Refining a minibinder against a Bifidobacteriaceae DNA-binding protein

A tryptophan in one of the target's loops is the most distinctive residue of this site, offering a broad aromatic face beside helices rich in arginine. The target is a DNA-binding protein from Bifidobacteriaceae, possibly a single domain of it, and its partner is a 75-residue minibinder. All structures and binding effects here are computed, so experiments might tell a different story.

Target sequence: MSRQSNSTTDFLSRTPRKGSPREKALRACITDERLATYNYEAQRRSCPALELYLWDHDMASACMGDIAILEVALRNRMDRQLSLLALEQNGTEDWYMAGLQFDDRTQYQIREAWNHLTPHQRKNHTHGHLIASLTFGFWRNLLEDGGTIHTKWPDQRRADYENDLWRKGLDKTFSNGRQYARAVEERWTRKYALDIVKTVHALRNRVAHHEPLVNGIPLPGENRRIALENATQACFALAMILDRDLHAWLMDNSKMKLVLEHELKPNE

Starting binder sequence: MKVEEKIKENMSDFVVFIFLQFVEKFGETDDPKELIENFAEYYAELYAEIPEDDDDYKSEEEVESIINDLKKLLK

The two are predicted to dock like this:
């Protein structure tokens, strides 16, 4: 019985009955002000704001779980490729010490992560401890162009992550990337991979900050939002470019798909 | 008082961390005013490269506030 429960609506929150003690308590905790931020979308979907809030909560929970798996996979695959590159270039798999052509920001993020390790961690299983302490944004940023490098103040040059990382093997993080891009009629490029990862990153941050998902996912610095459905498709795309078998597992186990099936769509 | 001590007493732990990395990488100048001004320029340059969708993003107003606080330490 319990496994059938995991494949049904048991995952979904139930809206308390209107006027019940449970509804009153829940509304008091959320506040009328916060519920009001859902009024526009609730009207467009012909549902109570509280029902939409609880659906959004279920969606946020589902997203966080699926994204956590994707983050671990992305991190470990990028670490593998950086380790291979550092070994080839500098004789060590410890790429964070190996003098790869990282920009100043990447270097200080590595140093900050190192400084948070205990003395024991700096001497035992250090690589794994360091990698686990680096944020999603750190890994995403290694897919960017690369920023400023200073060797002497104020002398400067630009890092070149396209030619020094991506083309040197970091693209192999995404073992199914070319096949996926071809299937969706896109060119397989670093920027295409980065766009997928950036979308997942934006969704992850919105969920982590408890921001509404039903209004779409804002892209900072742009006057547009990515629709929630497109942001979730970016999660599935990330799984697919990383590993076909990871994607297959996610499609069988993703709670995002279950929650989306119960979304009340806007009337438009 | 040394520039490092002034920064530790007046700035956030994160600004102190970046300052210490700057000094470790580039060394200290003999002139405290020059040191503060060079570090302020480095700090501004660093944040100018951080896009709005980044976890570490700071607005131009936030960065300028930090820069002004740094410059006040020796004026």
């Amino acid at each position: 019985m319990s496994r059938q429960s995991n494949s049904t609506t048991d995952f979904l929150s139930r809206t308390p009955r209107k006027g019940s003690p449970r509804e009153k308590a829940l509304r008091a905790c959320i506040t009328d002000e916060r519920l009001a931020t859902y009024n526009y979308e609730a009207q467009r979907r012909s549902c109570p704001a509280l029902e939409l809030y609880l659906w959004d909560h279920d969606m946020a929970s589902a997203c966080m779980g699926d994204i956590a798996i994707l983050e671990v996979a992305l991190r470990n695959r990028m670490d593998r490729q950086l380790s291979l590159l550092a070994l080839e270039q500098n004789g060590t798999e410890d790429w964070y010490m190996a003098g790869l052509q990282f920009d100043d920001r990447t270097q200080y993020q590595i140093r900050e992560a190192w400084n948070h390790l205990t003395p024991h961690q700096r001497k035992n299983h250090t690589h794994g401890h360091l990698i686990a302490s680096l944020t999603f944004g750190f890994w995403r940023n290694l897919l960017e162009d690369g920023g400023t490098i200073h060797t002497k103040w104020p002398d400067q040059r630009r890092a070149d992550y396209e030619n020094d990382l991506w083309r040197k093997g970091l693209d192999k993080t995404f073992s199914n990337g070319r096949q996926y891009a071809r299937a969706v009629e896109e060119r397989w490029t670093r920027k295409y991979a980065l766009d997928i990862v950036k979308t997942v990153h934006a969704l992850r941050n919105r969920v982590a900050h408890h921001e509404p998902l039903v209004n779409g996912i804002p892209l900072p610095g742009e006057n547009r939002r990515i629709a929630l459905e497109n942001a979730t498709q970016a999660c599935f795309a990330l799984a697919m470019i990383l590993d076909r078998d990871l994607h297959a597992w996610l499609m069988d186990n993703s709670k995002m798909k279950l929650v989306l099936e119960h979304e009340l769509k806007p009337n438009e | 008082m040394k520039v490092e001590e002034k920064i530790k007493e007046n700035m956030s732990d994160f600004v102190v961390f970046i300052f210490l990395q700057f000094v470790e990488k580039f060394g200290e100048t003999d002139d405290p005013k020059e040191l503060i001004e060079n570090f302020a320029e480095y700090y501004a340059e660093l944040y100018a490269e951080i896009p709005e969708d980044d976890d570490d993003y700071k607005s131009e107003e936030e960065v300028e506030s930090i820069i002004n606080d740094l410059k006040k330490l020796l004026k």

The tryptophan is target W153. In the starting model, the binder's second and third helices surround it and also cover target Y108 and R111. An acidic binder loop follows the third helix and reaches target R105, R140 and N205. Each mutant is built on the current lead, initially the starting binder, and compared with it.

The first mutant combines I18→H and D54→F. Binder I18, in the second helix, rests against target Y108, while D54, in the acidic loop, forms a salt bridge with target R105 and a hydrogen bond to N141. Computed binding goes up, and this mutant becomes the current lead. H18 keeps the contact with Y108 and adds a hydrogen bond to it. F54 lies against target R105, G137, R140 and N141. Glycine leaves room for a ring and arginines offer flat surfaces, so burial may repay the lost salt bridge. Neighboring contacts shift too, with the backbone of binder D53 gaining a hydrogen bond to target N205. Neither substitution can be credited alone.

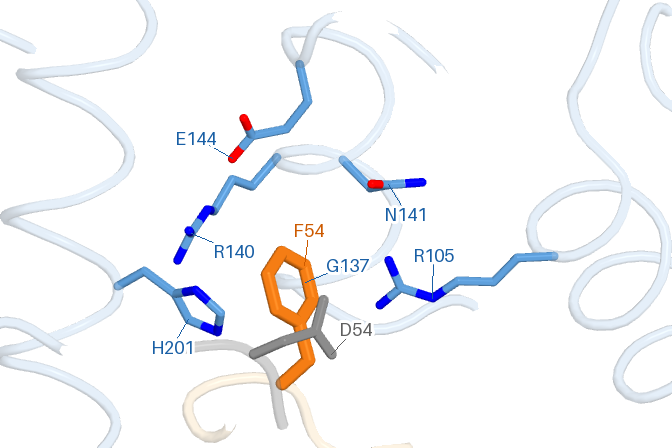
D54→F beside target R105, G137, R140 and N141, with the old side chain in gray, the new one in orange and target residues in blue. The close-ups each come from a single predicted structure, whose polar contacts are dashed; only those that persist from model to model count as bonds in the text.

Next, N38→L is paired with F54→W. Binder N38, in the third helix, touches and hydrogen-bonds to target W153, and F54 occupies the patch around target G137. The calculation strongly disfavors the pair, and the lead is kept. The mutant has no reliable placement on the target, so its contacts cannot be read. Leucine cannot make asparagine's hydrogen bond, and tryptophan may be too bulky for the patch, but either or both could be responsible.

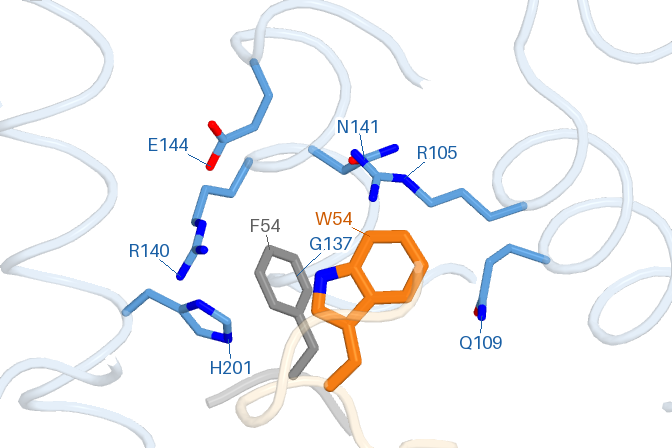
F54→W with target R105, G137, R140, N141 and H201.

D31→N changes a binder residue in the loop between the second and third helices, where it has no consistent contact with the target. This mutant is expected to be a stronger binder and takes over as the current lead. N31 makes no steady contact either. Removing a negative charge might help this acidic binder indirectly, but the contacts do not explain the gain.

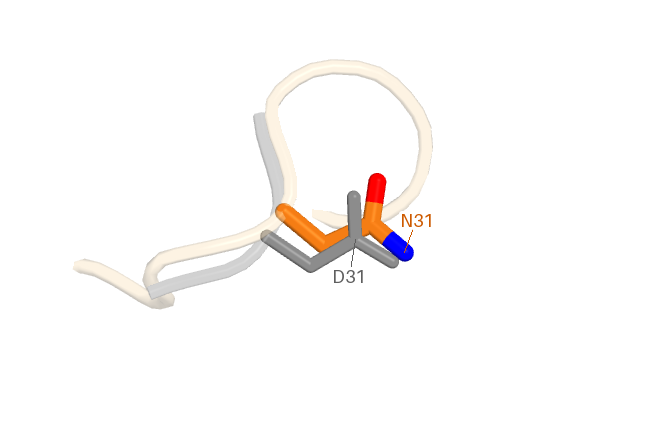
D31→N, with no target residue near enough to be drawn.

F22→L replaces a ring in the binder's second helix that sits against target W153. Computed binding goes down sharply, so F22 stays. L22 no longer reaches W153 and only grazes target Y108. The surroundings rearrange as well: binder F26 loses target H150 and K152, and binder K25 loses its hydrogen bond to target Q107. New contacts made by binder Y42 and the K25 backbone evidently do not compensate. The phenylalanine probably both covers the tryptophan and keeps its own neighbors in register.

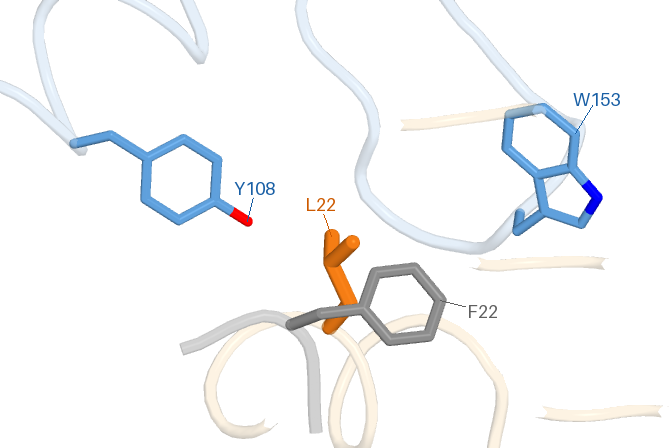
F22→L with target Y108 and W153.

One helical turn along comes F26→L, at a binder residue that lies across target H150, K152 and W153. Predicted binding is essentially unchanged, and the lead keeps F26. L26 retains those contacts and also reaches target T151. This position seems to need nonpolar bulk without needing a ring, which shows that the same substitution can have very different effects at nearby positions.

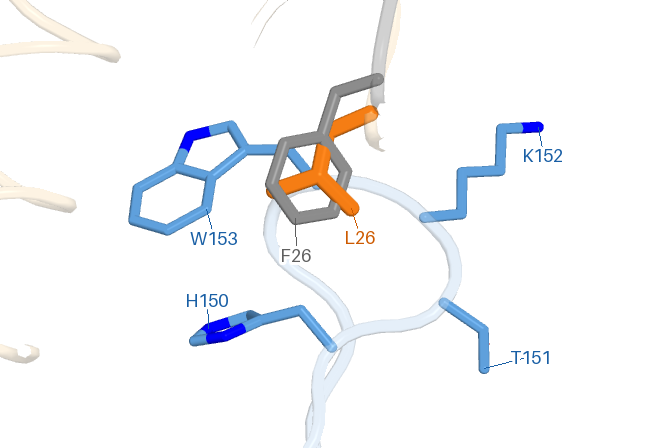
F26→L with target H150, T151, K152 and W153.

I50→G removes the side chain at the start of the binder's acidic loop, where isoleucine leans on target R105. The substitution is predicted to weaken binding greatly and is dropped. No dependable model of the complex emerges. Glycine likely costs both the nonpolar contact with the arginine and the stiffness that a branched residue lends to a loop.

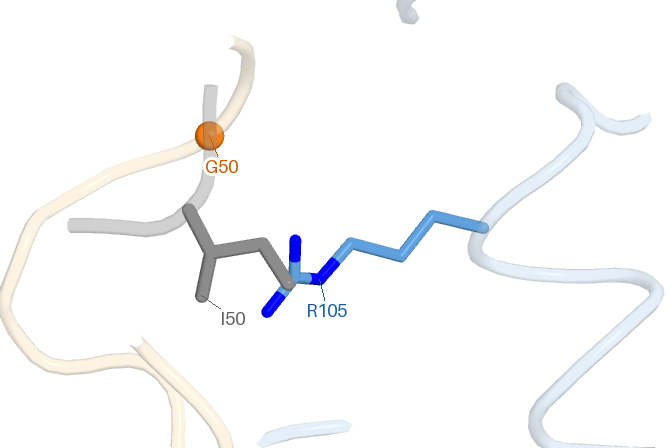
I50→G beside target R105.

In the binder's second helix, K25→I replaces a lysine that forms a salt bridge with target D104 and hydrogen bonds to Q107 and the backbone of H150. This mutant is expected to be a much weaker binder, and the lead stands. I25 merely brushes target Q107, H150 and T151, and binder Q21 loses a hydrogen bond to target R111. A long side chain with a charged tip appears well suited to this cluster of acceptors, which isoleucine cannot satisfy.

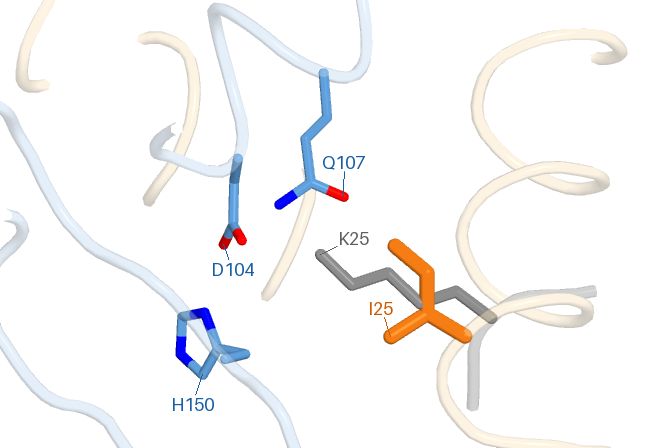
K25→I with target D104, Q107 and H150.

E49→K reverses the charge of a residue in the binder's third helix that forms a salt bridge with target R158. The calculation has no real preference, and E49 is retained. K49 finds no steady partner, and binder F54 loses its contact with target R105. The salt bridge may be worth little because water competes for it, and a flexible lysine can presumably turn away from the arginine.

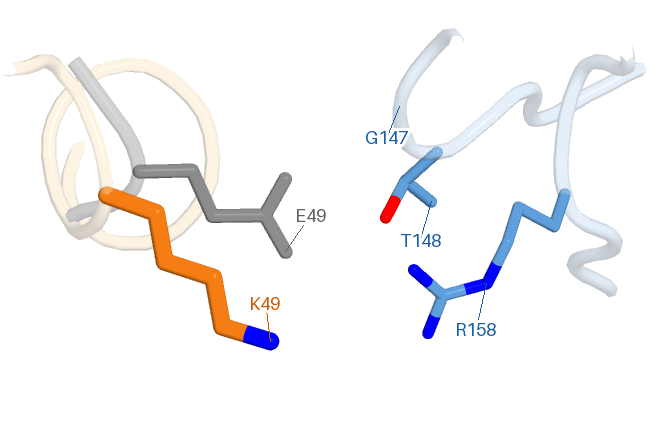
E49→K with target G147, T148 and R158.

F14→Y adds a hydroxyl to a ring in the binder's second helix that, in the current lead, only skims target Y108 and E112. Computed binding stays about level, so the substitution is not adopted. Y14 skims the same residues. The position is probably too peripheral for the hydroxyl to matter.

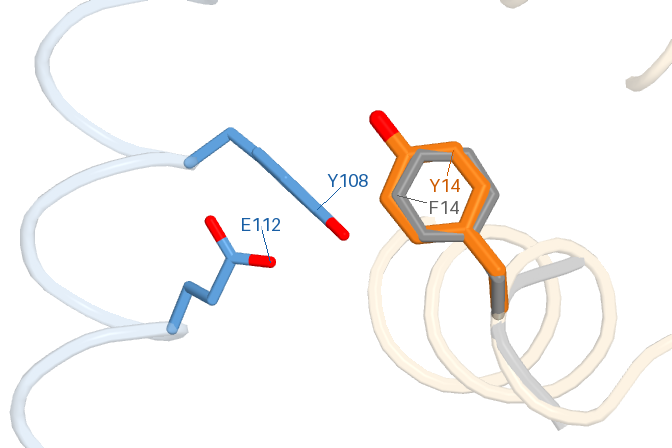
F14→Y with target Y108 and E112.

Back in the binder's acidic loop, D53→A shortens a residue that forms a salt bridge with target R140, touches P220 and hydrogen-bonds through its backbone to N205. The mutant is heavily disfavored by the calculation and is set aside. Its position on the target is uncertain. Alanine could in principle keep the backbone hydrogen bond, so the missing carboxylate is the likely cause. Compared with binder E49, this suggests that salt bridges differ widely in value.

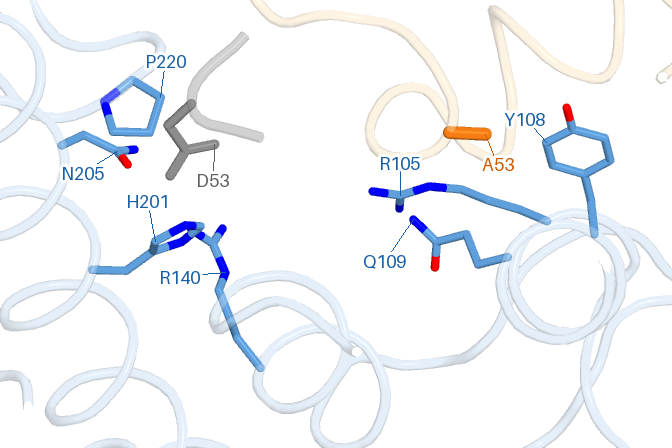
D53→A, overlaid on the earlier design's pose, with target R140, N205 and P220 among the residues drawn.

D55→W puts a large ring in the same loop, where the binder's aspartate makes only glancing contact with target T135 and R204. Computed binding falls steeply, and the lead is unchanged. The model cannot settle on a bound arrangement. Crowding and loss of charge are both plausible causes, and this mutant cannot separate them.

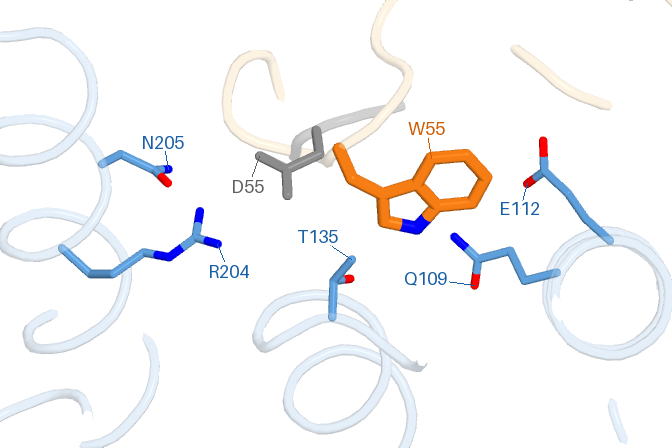
D55→W, overlaid on the earlier design's pose, with target T135, R204 and N205 among the residues drawn.

D55→N changes that same aspartate, near target T135 and R204, to a neutral residue of almost identical shape. This too is predicted to weaken binding greatly, so D55 remains. Again no trustworthy complex results. Bulk alone cannot explain both mutants, but both remove a negative charge. Attraction to target R204, or a role in shaping the loop, may therefore matter more than the light contacts suggest.

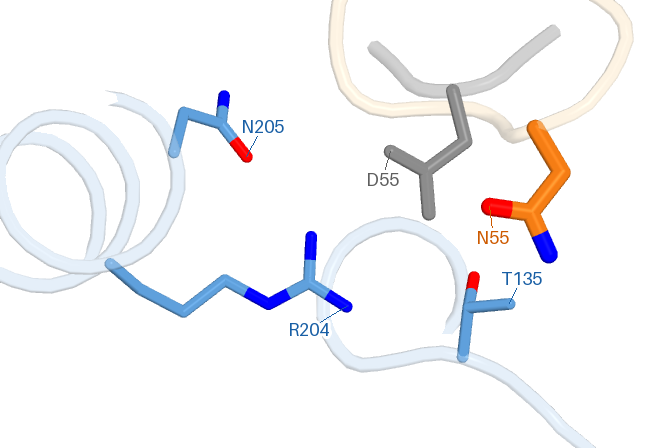
D55→N, overlaid on the earlier design's pose, with target T135, R204 and N205.

F54→V puts a small branched side chain in place of the binder ring that now contacts target R105, G137, R140, N141 and H201. The calculation disfavors it by a wide margin, and F54 is kept. The mutant cannot be placed with confidence. Valine probably cannot span the patch, and its branching may also strain the loop. Together with the earlier tryptophan mutant, this hints at a close fit for phenylalanine, although that mutant carried another substitution.

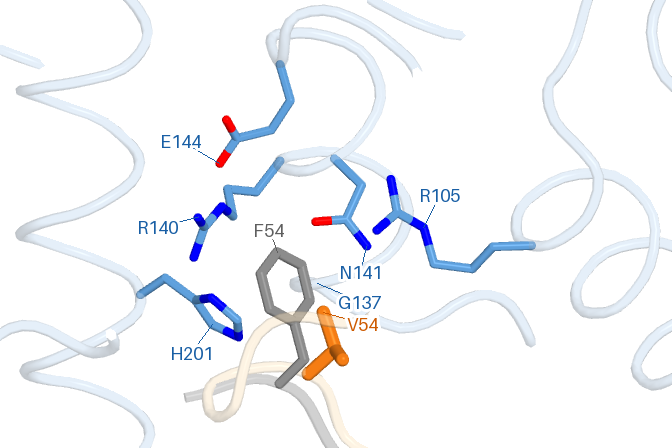
F54→V with target R105, G137, R140, N141 and H201.

F17→R and F26→M are then made together in the binder's second helix. F17 spreads over target Y108, R111, E112 and N115, while F26 covers target H150, K152 and W153. Predicted binding hardly moves, and neither substitution is carried forward. R17 touches only E112, with which it forms a salt bridge, and binder Q21 loses its hydrogen bond to target R111. M26 keeps the contacts of the ring it replaces, much as leucine does. The new charge pair may offset the lost packing, though opposing effects of the two substitutions cannot be excluded.

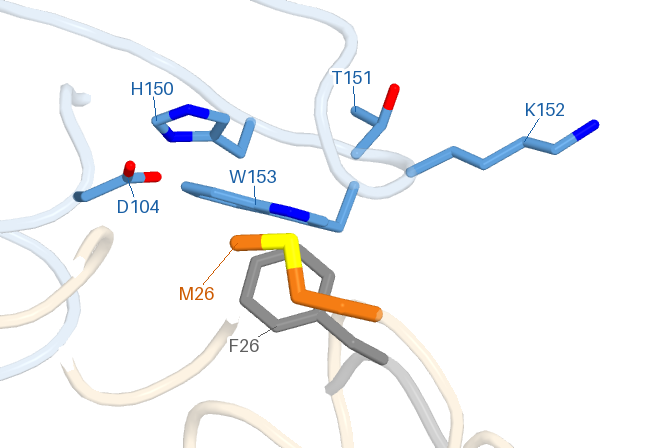
F26→M with target H150, K152 and W153 among the residues drawn.

Another mutant joins F22→L with E52→D. Binder F22 rests on target W153, whereas E52, in the acidic loop, has no lasting target contact in the current lead. The pair is expected to be a far weaker binder and is discarded. Its bound geometry is unresolved. F22→L alone already causes a large predicted loss, so it could account for this result, and the effect of E52→D remains unknown.

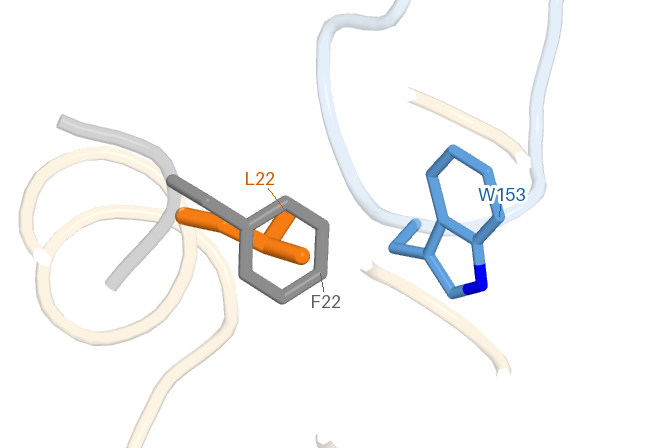
F22→L, overlaid on the earlier design's pose, with target W153.

Y43→F removes a hydroxyl from a residue in the binder's third helix that makes no steady contact with the target. The substitution is predicted to strengthen binding, and the mutant becomes the current lead. F43 also stays clear of the target. A less polar ring might settle better within the binder and steady the helix, but the interface offers no direct explanation.

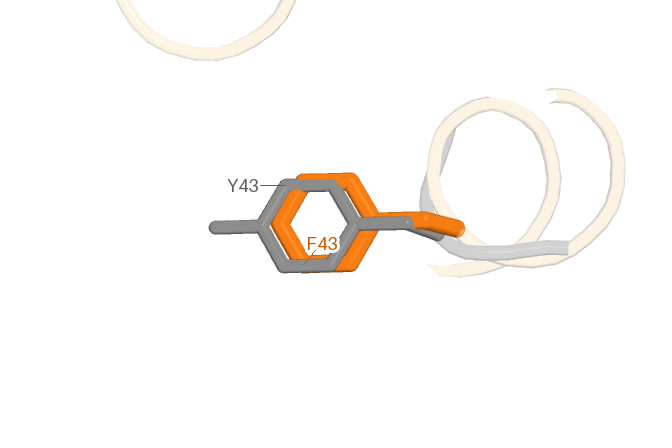
Y43→F, with no target residue near enough to be drawn.

E24→Q neutralizes a residue in the binder's second helix that forms a salt bridge with target R111. Computed binding is about the same, and E24 stays. Q24 has no consistent target contact, so the salt bridge seems dispensable, perhaps because binder F17 and Q21 also engage that arginine.

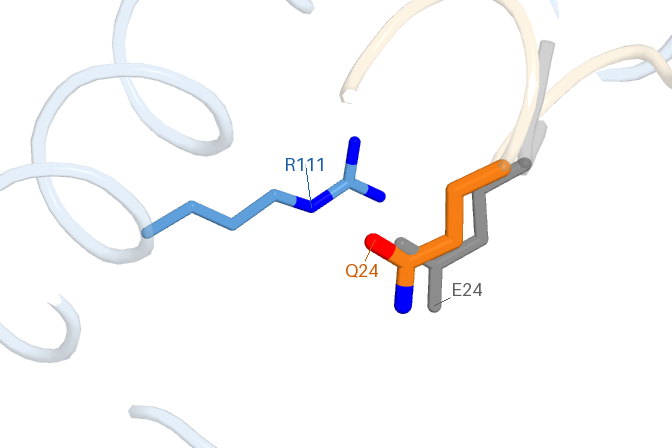
E24→Q beside target R111.

The best design overall carries I18→H, D31→N, Y43→F and D54→F. It is expected to be a much stronger binder than the starting design, and its interface is modelled with confidence. In that model, binder D55 forms a salt bridge with target R204, consistent with the suspected role of its charge.

Final binder sequence: MKVEEKIKENMSDFVVFHFLQFVEKFGETDNPKELIENFAEYFAELYAEIPEDFDDYKSEEEVESIINDLKKLLK

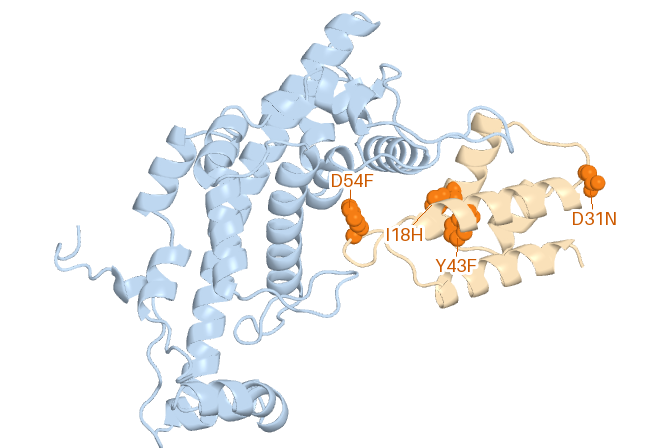
The whole final complex, with the target in pale blue, the binder in pale orange and the side chains that differ from the start as orange spheres.

The predictions favor a binder that holds two regions of this target. Around target W153, they favor an aromatic ring at binder position 22, a nonpolar side chain at 26, where leucine and methionine also fit, and a lysine at 25 to meet target D104, Q107 and the H150 backbone. Binder H18 offers a hydrogen bond to nearby target Y108 and N38 one to W153, though neither is tested alone. In the arginine-rich region, they favor isoleucine at binder position 50 against target R105, phenylalanine at 54 over target G137, and aspartates at 53 and 55 facing target R140 and R204.

The changes to avoid, by these calculations, are shrinking binder residues 22, 50 or 54 and removing the charge at 25, 53 or 55. Binder positions 14, 24 and 49, and probably 17, are more forgiving. The predictions also favor N31 and F43 in the binder, so residues that never steadily touch the target deserve attention too.